One phenylalanine stands out on this target: a broad aromatic side chain, exposed on a helix, with acidic and polar neighbours close by. The target is a VapC-family toxin from *Sphingomonas*, the toxin half of a type II toxin-antitoxin pair, and the chain shown may be a single domain of it. The binder is a nanobody. Both the structures and the changes in binding described here come from a computational model; none of them has been measured.

Target sequence: MRILLDTHFLIWLATDDQVLSRAEQRLLKAADTTILLSTISIWELRVKEAAQARRGKTEPALLAGDAITFARLNELPILAPHVDDYAAPLVPPITHTDPFDEMLLVHAQQLGAKLLTRDDRLSGHALAASPV

Starting binder sequence: QVQLQESGGGLVQAGGSLRLSCAASGSIYRKLLNGWYRQAPGKQRELVAAIQVIKGIKYANSVKGRFTISRDNAANTVYLQMNSLKPEDTAVYYCNVYVLSRGGRLYEYWGQGTQVTVSS

Structure prediction before any mutation:
Amino acid sequence: MRILLDTHFLIWLATDDQVLSRAEQRLLKAADTTILLSTISIWELRVKEAAQARRGKTEPALLAGDAITFARLNELPILAPHVDDYAAPLVPPITHTDPFDEMLLVHAQQLGAKLLTRDDRLSGHALAASPV
Amino acid sequence: QVQLQESGGGLVQAGGSLRLSCAASGSIYRKLLNGWYRQAPGKQRELVAAIQVIKGIKYANSVKGRFTISRDNAANTVYLQMNSLKPEDTAVYYCNVYVLSRGGRLYEYWGQGTQVTVSS
Repeated sequence: MRILLDTHFLIWLATDDQVLSRAEQRLLKAADTTILLSTISIWELRVKEAAQARRGKTEPALLAGDAITFARLNELPILAPHVDDYAAPLVPPITHTDPFDEMLLVHAQQLGAKLLTRDDRLSGHALAASPV
Repeated sequence: QVQLQESGGGLVQAGGSLRLSCAASGSIYRKLLNGWYRQAPGKQRELVAAIQVIKGIKYANSVKGRFTISRDNAANTVYLQMNSLKPEDTAVYYCNVYVLSRGGRLYEYWGQGTQVTVSS
């Protein structure tokens, strides 16, 4: 099974993997699971860092550059969408979500993967994985 | 700051065993990765074993089945059990830790190294 991590799961793996449920850990540790990261998540970390700085906060959970280092240390590939993916329709479409989540779903669609997420607005989507 | 103290090295005959320990101390917000590396004379430092967050434990091919990495989180210590030692295992062994700061940065720490010498 191919699993694309959403940005929260990337942060949680780097900061405290005990936040993950037993079902989530079982899914990610399974021998037949391929774990993938998206450059979209790296950009989301960069945006969060800038937003925190504008509010005078200097303690982001994980910096974008250090997320790349973490991924390399743990042999988690970071893949970029193809240029056409940025214009591709999401099937099925979604409503009421931010552009990072939408593009992560599009990237999962292109990769033949499921997006691992806890977002209630996404958990019913055909491309979402939310193990219990 | 984080300090790493290795111990357990020494001289052993081929076929023997040693257990290396790496105790971490200091101001540790989050400890993410633990590894053992080695460097033989005239060679590059190479990975021996690592505890990865998700993929579990990775071993260099040259040590699989002979070495076992383990961790005692209560003691903040990582171990390398080395069995069936060969002369080519002779090297300085270093422990390595990546620590996440509250500011979201990873910092890399290395121990000072412990000599392992395997005589034929």

Numbering runs sequentially along each chain, so nanobody positions do not follow an antibody scheme. The phenylalanine is the target's F70. Around it on the helices lie L13, A14, T15, D17, D66, T69, L73 and N74, with D16, P60 to L63 and E75 in the loops. The starting binder reaches this surface with all three of its CDR loops. In CDR1, R30 hydrogen-bonds to the backbone of T15. In CDR2, V53 packs on F70, and K58 forms a salt bridge with E75. In CDR3, R105 pairs with D66, and L106 packs on D66, T69 and F70. This design is the incumbent at the outset.

## Variant 1: V53I, L100D, R102L

In the incumbent, the binder's V53 (CDR2) packs on D17, F70 and N74 of the target, and its backbone hydrogen-bonds with N74. L100 (CDR3) packs on T15, while R102 (CDR3) only grazes E59 and P60. The predicted effect of V53I, L100D and R102L on binding, judged against the incumbent, is a reduction, so the starting design stays. The model finds no reliable placement for this variant, so its new contacts cannot be read. L100D puts a negative charge on a surface that already carries D16 and D17, a plausible handicap, but the three edits cannot be separated.

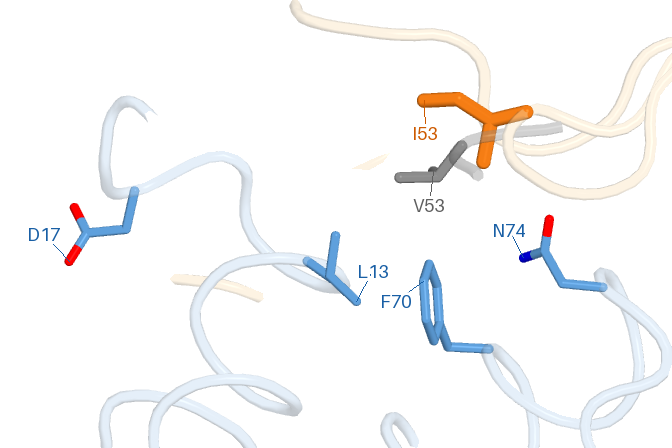
Close-up of V53I near L13, D17, F70 and N74 of the target, with the old side chain in gray, the new one in orange and target residues in blue. These views use one predicted model apiece and draw its polar contacts as dashes; the text follows the consensus of the predictions, so the two can differ.

## Variant 2: L106I

L106, in CDR3, packs on the target's D66, T69 and F70, and its backbone hydrogen-bonds to D66. Logged: L106I. Predicted affinity for the target: improved, by a large margin. The edit is carried forward. I106 keeps every one of those contacts. Elsewhere, L32 now reaches L73 and I54 reaches F70, while R30 loses its bond to the T15 backbone. Isoleucine is as greasy as leucine but branches closer to the backbone, and that shape may suit the spot better; the contacts alone do not account for so large a gain.

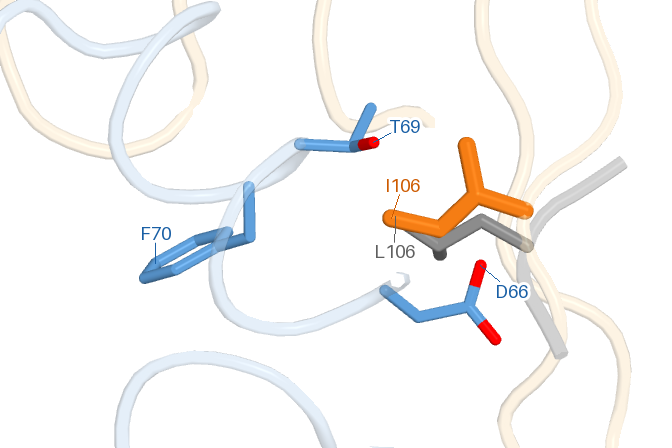
Close-up of L106I beside D66, T69 and F70 of the target.

## Variant 3: I54R, Y98I, R105K

I54 (CDR2) packs on the target's L13, F70 and N74, with a backbone hydrogen bond to N74. Y98 (CDR3) lies against L73, and R105 (CDR3) against L63. Introducing I54R, Y98I and R105K into the binder sharply decreases its predicted affinity for the target, and the incumbent stays. The model cannot settle on a pose, so there are no new contacts to describe. I54R would place a charge among greasy neighbours, which is a likely problem, though the other two edits may share the blame.

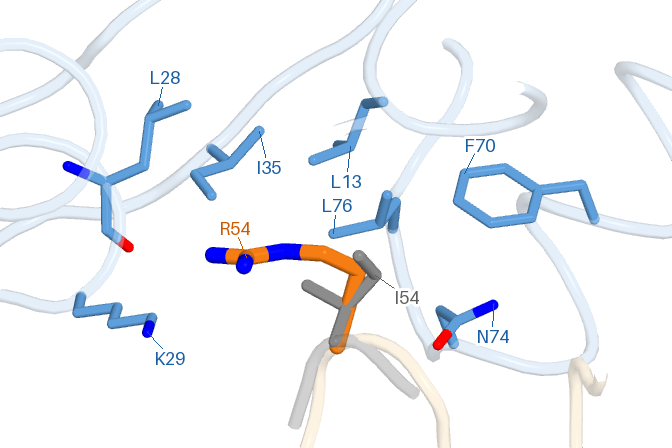
Close-up of I54R with L13, L28, K29, I35, F70, N74 and L76 of the target.

## Variant 4: Q52L

Q52 (CDR2) is a polar anchor: its side chain hydrogen-bonds to the backbone of the target's L73 and to E75, and it packs on N74. According to the prediction, Q52L makes the binder far worse at holding the target, and the incumbent stays. L52 merely brushes L73 and N74. The disturbance spreads: L32 lets go of L73, I54 loses its backbone bond to N74, and K55 swaps the backbone of E75 for those of L28, A30 and T33. Leucine's side chain cannot form hydrogen bonds, but with so many neighbours moving, that loss need not be the whole story.

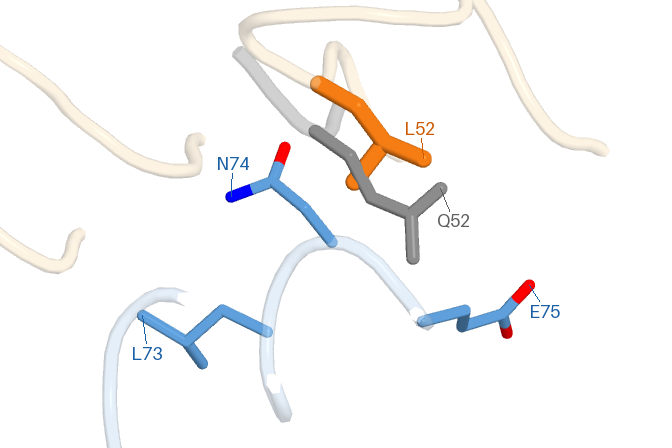
Close-up of Q52L beside L73, N74 and E75 of the target.

## Variant 5: R30Y

R30 (CDR1) now hydrogen-bonds to the backbone of the target's L13 and A14 and forms a salt bridge with D17. The R30Y variant is predicted to show much weaker binding than the incumbent, which stays in place. Y30 finds no lasting contact with the target. L32 loses L73, and I54 loses both F70 and its backbone bond to N74, although V53 regains F70. The likely reason is charge: tyrosine has none to offer D17.

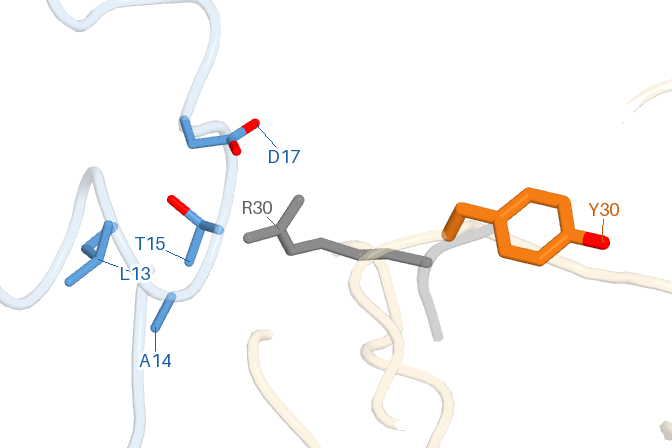
Close-up of R30Y beside L13, A14, T15 and D17 of the target.

## Variant 6: Q52I

The incumbent still has Q52, bonded to the L73 backbone and E75 and packed on N74. The predicted effect of Q52I on binding, judged against the incumbent, is neutral, and the edit is not carried forward. I52 touches L73 and N74 only lightly, and both side-chain hydrogen bonds are gone. L33 also leaves L73, while the backbone of G104 picks up bonds with P60 and L63, which may offset the losses. Since Q52L gives up the same bonds and fares far worse, their loss cannot by itself decide the outcome here.

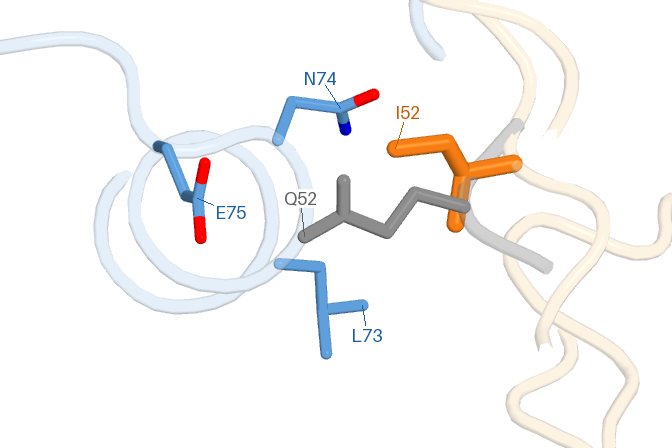
Close-up of Q52I beside L73, N74 and E75 of the target.

## Variant 7: V53H

In the incumbent, V53 (CDR2) is held by a backbone hydrogen bond to the target's N74. Logged: V53H. Predicted affinity for the target: worsened. The incumbent stays. H53 keeps that bond, as a backbone contact can survive a change of side chain. Nearby, R30 trades the backbones of L13 and A14 for that of T15. Histidine is larger and more polar than valine, which may suit this partly greasy spot less well.

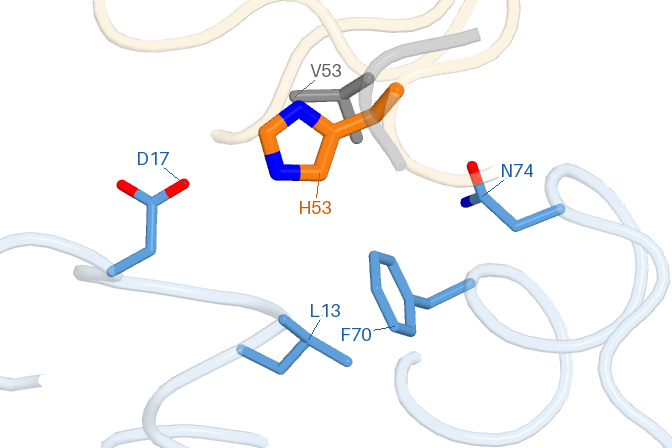
Close-up of V53H near L13, D17, F70 and N74 of the target.

## Variant 8: K55V, G103S, G104Y

K55 (CDR2) hydrogen-bonds to the backbone of the target's E75. G103 and G104, in CDR3, have no side chains to offer and only skim the loop from E59 to L63, with G104 also near D66. Introducing K55V, G103S and G104Y into the binder increases its predicted affinity for the target, and all three edits are carried forward. V55 packs on N74, S103 still just grazes P60 and A61, and Y104 packs on T15, P60, A61 and L62. A large aromatic ring covering a loop that glycine left bare is a plausible source of the gain, but the edits came together and none can be credited alone.

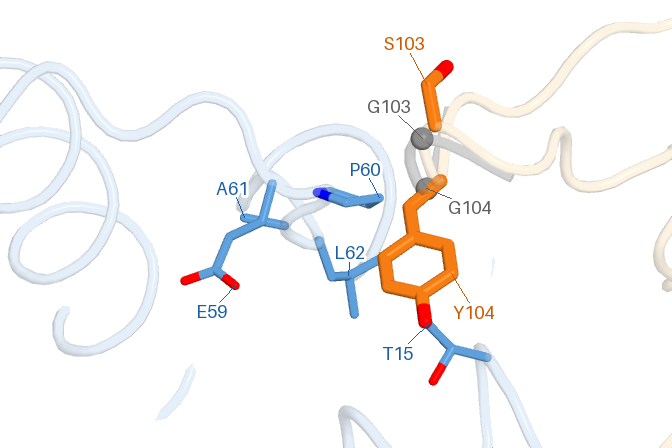
Close-up of G104Y and G103S near T15, E59, P60, A61 and L62 of the target.

## Variant 9: N34M, Q52I, Y98F

N34 (CDR1) has no lasting contact with the target. Q52 hydrogen-bonds to the L73 backbone and to E75, and Y98 packs on L73. According to the prediction, N34M, Q52I and Y98F together make the binder better at holding the target, and all three are carried forward. M34 still touches nothing on the target, I52 packs on N74, and F98 keeps its place on L73. V53 regains F70 and the backbone of V55 bonds to N74, while R30 and L33 give up some packing. Phenylalanine keeps the aromatic ring and drops only a hydroxyl, which fits the preserved contact; how the gain divides among the edits is unknown.

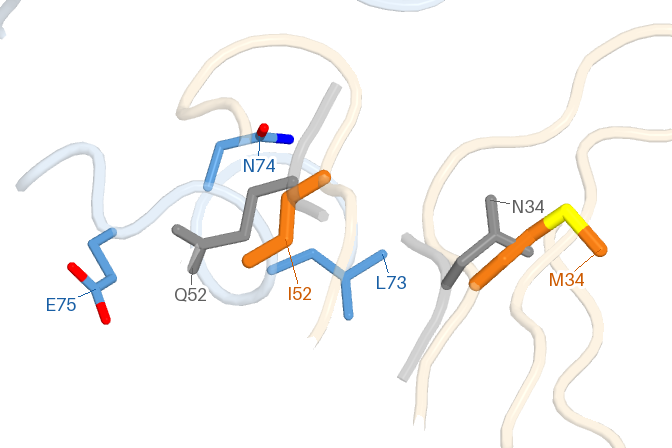
Close-up of Q52I and N34M near L73, N74 and E75 of the target.

## Variant 10: I106F

I106 packs on the target's D66, T69 and F70, with its backbone bonded to D66. The I106F variant is expected to show weaker binding than the incumbent, which stays. F106 keeps all of these contacts and adds L62, and I52 reaches L73, but L32 loses both F70 and L73. The larger ring may crowd its neighbours, so more contact at one position need not mean a better interface.

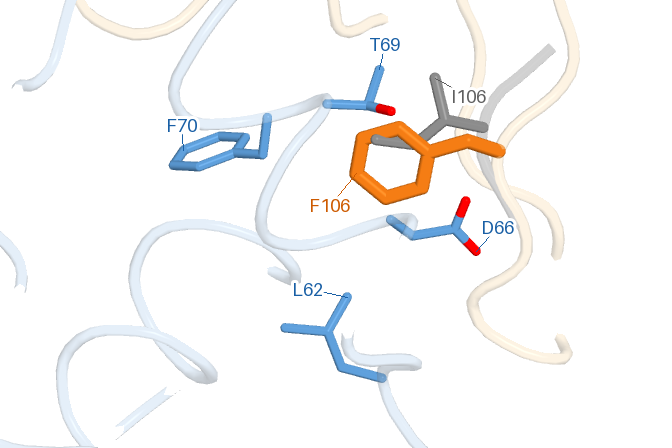
Close-up of I106F beside L62, D66, T69 and F70 of the target.

## Variant 11: I52L, V55I, L100Y

I52 packs on the target's N74, V55 packs on N74 and bonds to it through its backbone, and L100 packs on T15. The predicted effect of I52L, V55I and L100Y on binding, judged against the incumbent, is a large reduction, and the incumbent stays. L52 moves to L73, I55 touches N74 and E75 without the backbone bond, and Y100 leaves T15 to pack on A14 and hydrogen-bond to its backbone. Y100 is bulkier and more polar than leucine, which may disturb the fit, but the edits cannot be separated.

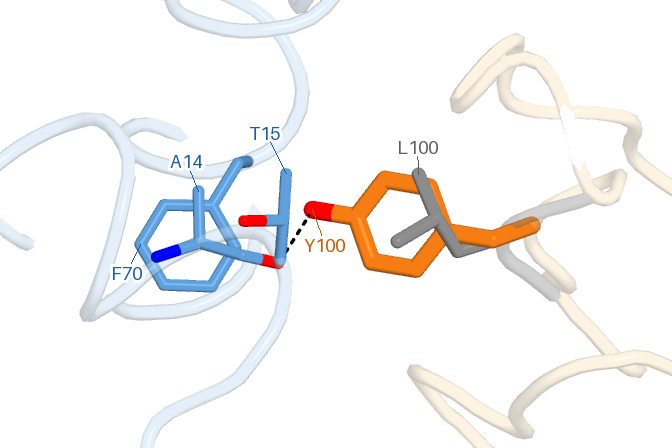
Close-up of L100Y near A14, T15 and F70 of the target.

## Variant 12: V55L, F98L, R105N

V55 holds the target's N74 by packing and a backbone bond, F98 packs on L73, and R105 packs on L63. Logged: V55L, F98L and R105N. Predicted affinity for the target: worsened, by a large margin. The incumbent stays. With no dependable pose, the new contacts are unknown. F98L removes an aromatic ring and R105N a long, charged side chain, and either loss could contribute.

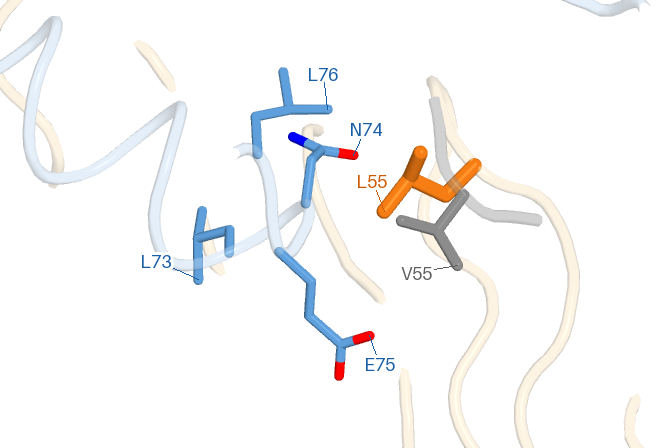
Close-up of V55L, laid onto the earlier design's pose, near L73, N74, E75 and L76 of the target.

## Variant 13: V53K, K58F, F98S

V53 packs on the target's F70, K58 (CDR2) packs on E75 and forms a salt bridge with it, and F98 packs on L73. Introducing V53K, K58F and F98S into the binder greatly decreases its predicted affinity for the target, and the incumbent stays. Again the model offers no trustworthy pose. The set brings a charge towards F70, removes the one facing E75 and strips the ring from L73; any of these could hurt, and their shares are unknown.

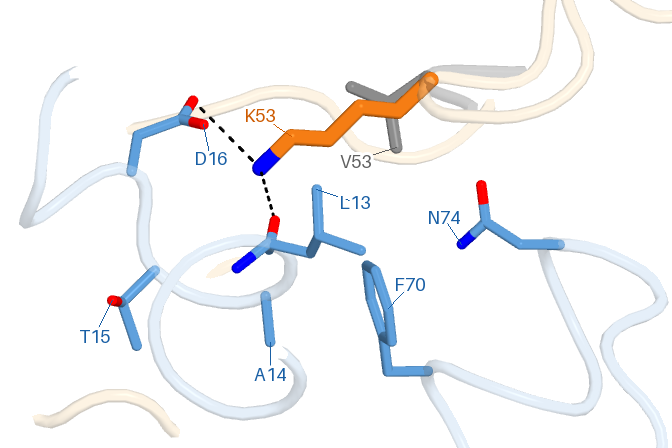
Close-up of V53K near L13, A14, T15, D16, F70 and N74 of the target.

## Variant 14: K58Y

K58 packs on the target's E75 and pairs with its negative charge. According to the prediction, K58Y makes the binder worse at holding the target, and the incumbent stays. Y58 makes no lasting contact, and V53 lets go of F70. Tyrosine carries no positive charge to answer E75, which is the likely reason.

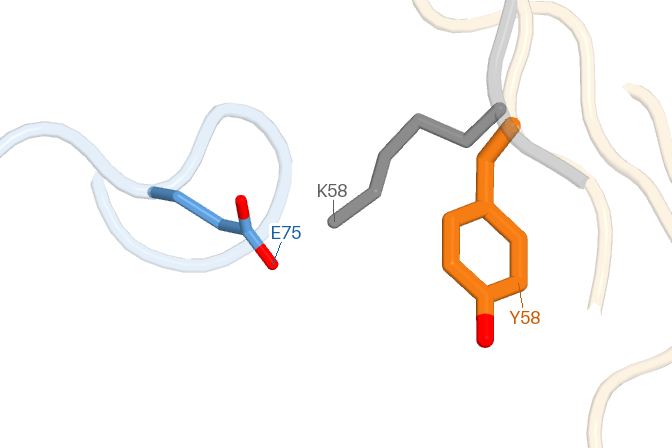
Close-up of K58Y beside E75 of the target.

## Variant 15: I52L, I54M, L100F

I52 packs on the target's N74. I54 packs on L13, F70 and N74 and bonds to N74 through its backbone. L100 packs on T15. The variant with I52L, I54M and L100F is predicted to show far weaker binding than the incumbent, which stays. M54 keeps all of I54's contacts, L52 shifts to L73, and F100 turns to A14 and L62. V55 loses its backbone bond to N74, K58 its packing on E75, and Y104 its packing on A61. Swapping greasy side chains for others of different shape may upset a close fit, though no single edit can be blamed.

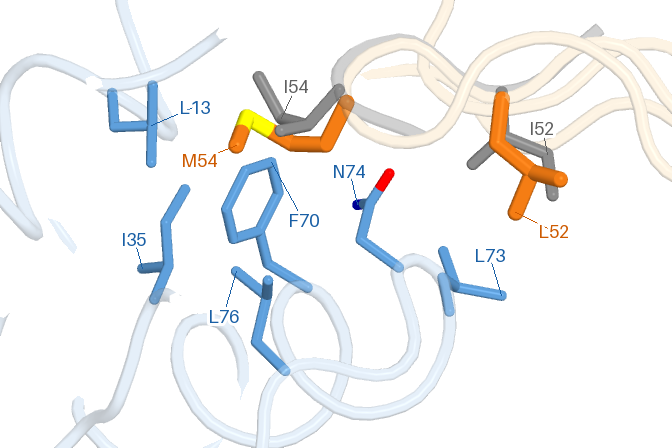
Close-up of I54M and I52L near L13, I35, F70, L73, N74 and L76 of the target.

## The best design

The overall best is the incumbent set by variant 9. It differs from the start by N34M, Q52I, K55V, Y98F, G103S, G104Y and L106I, and its predicted binding is far stronger than that of the starting design.

Final binder sequence: QVQLQESGGGLVQAGGSLRLSCAASGSIYRKLLMGWYRQAPGKQRELVAAIIVIVGIKYANSVKGRFTISRDNAANTVYLQMNSLKPEDTAVYYCNVFVLSRSYRIYEYWGQGTQVTVSS

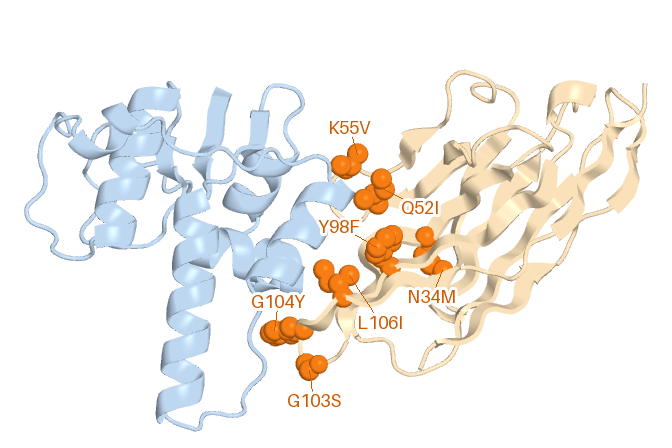
The whole final complex, with the target in pale blue, the binder in pale orange and the side chains that differ from the start as orange spheres.

## What this target wants from a binder

The predictions favor a greasy centre flanked by positive charges. Around F70, position 106 has the clearest preference: isoleucine beats both leucine and phenylalanine in single edits. Position 53 favors valine over histidine, while isoleucine and lysine appear only in losing sets. I54 and L100 are best left alone, though their replacements were never tested singly.

At the edges, charge matters. R30 facing D17 and K58 facing E75 each lose predicted affinity when changed to tyrosine alone. R105, near L63 and D66, also looks worth keeping, on weaker evidence.

Position 52 is a lesson in shape: glutamine and isoleucine are predicted to perform alike, while leucine alone is far worse. Position 98 seems to want an aromatic ring against L73, and tyrosine at 104 and valine at 55 look favorable, but these hints come from combined edits.

What to avoid, then, is losing the charges that face D17 and E75, putting polar or charged groups near F70, and assuming that a similar or larger greasy side chain will fit just as well.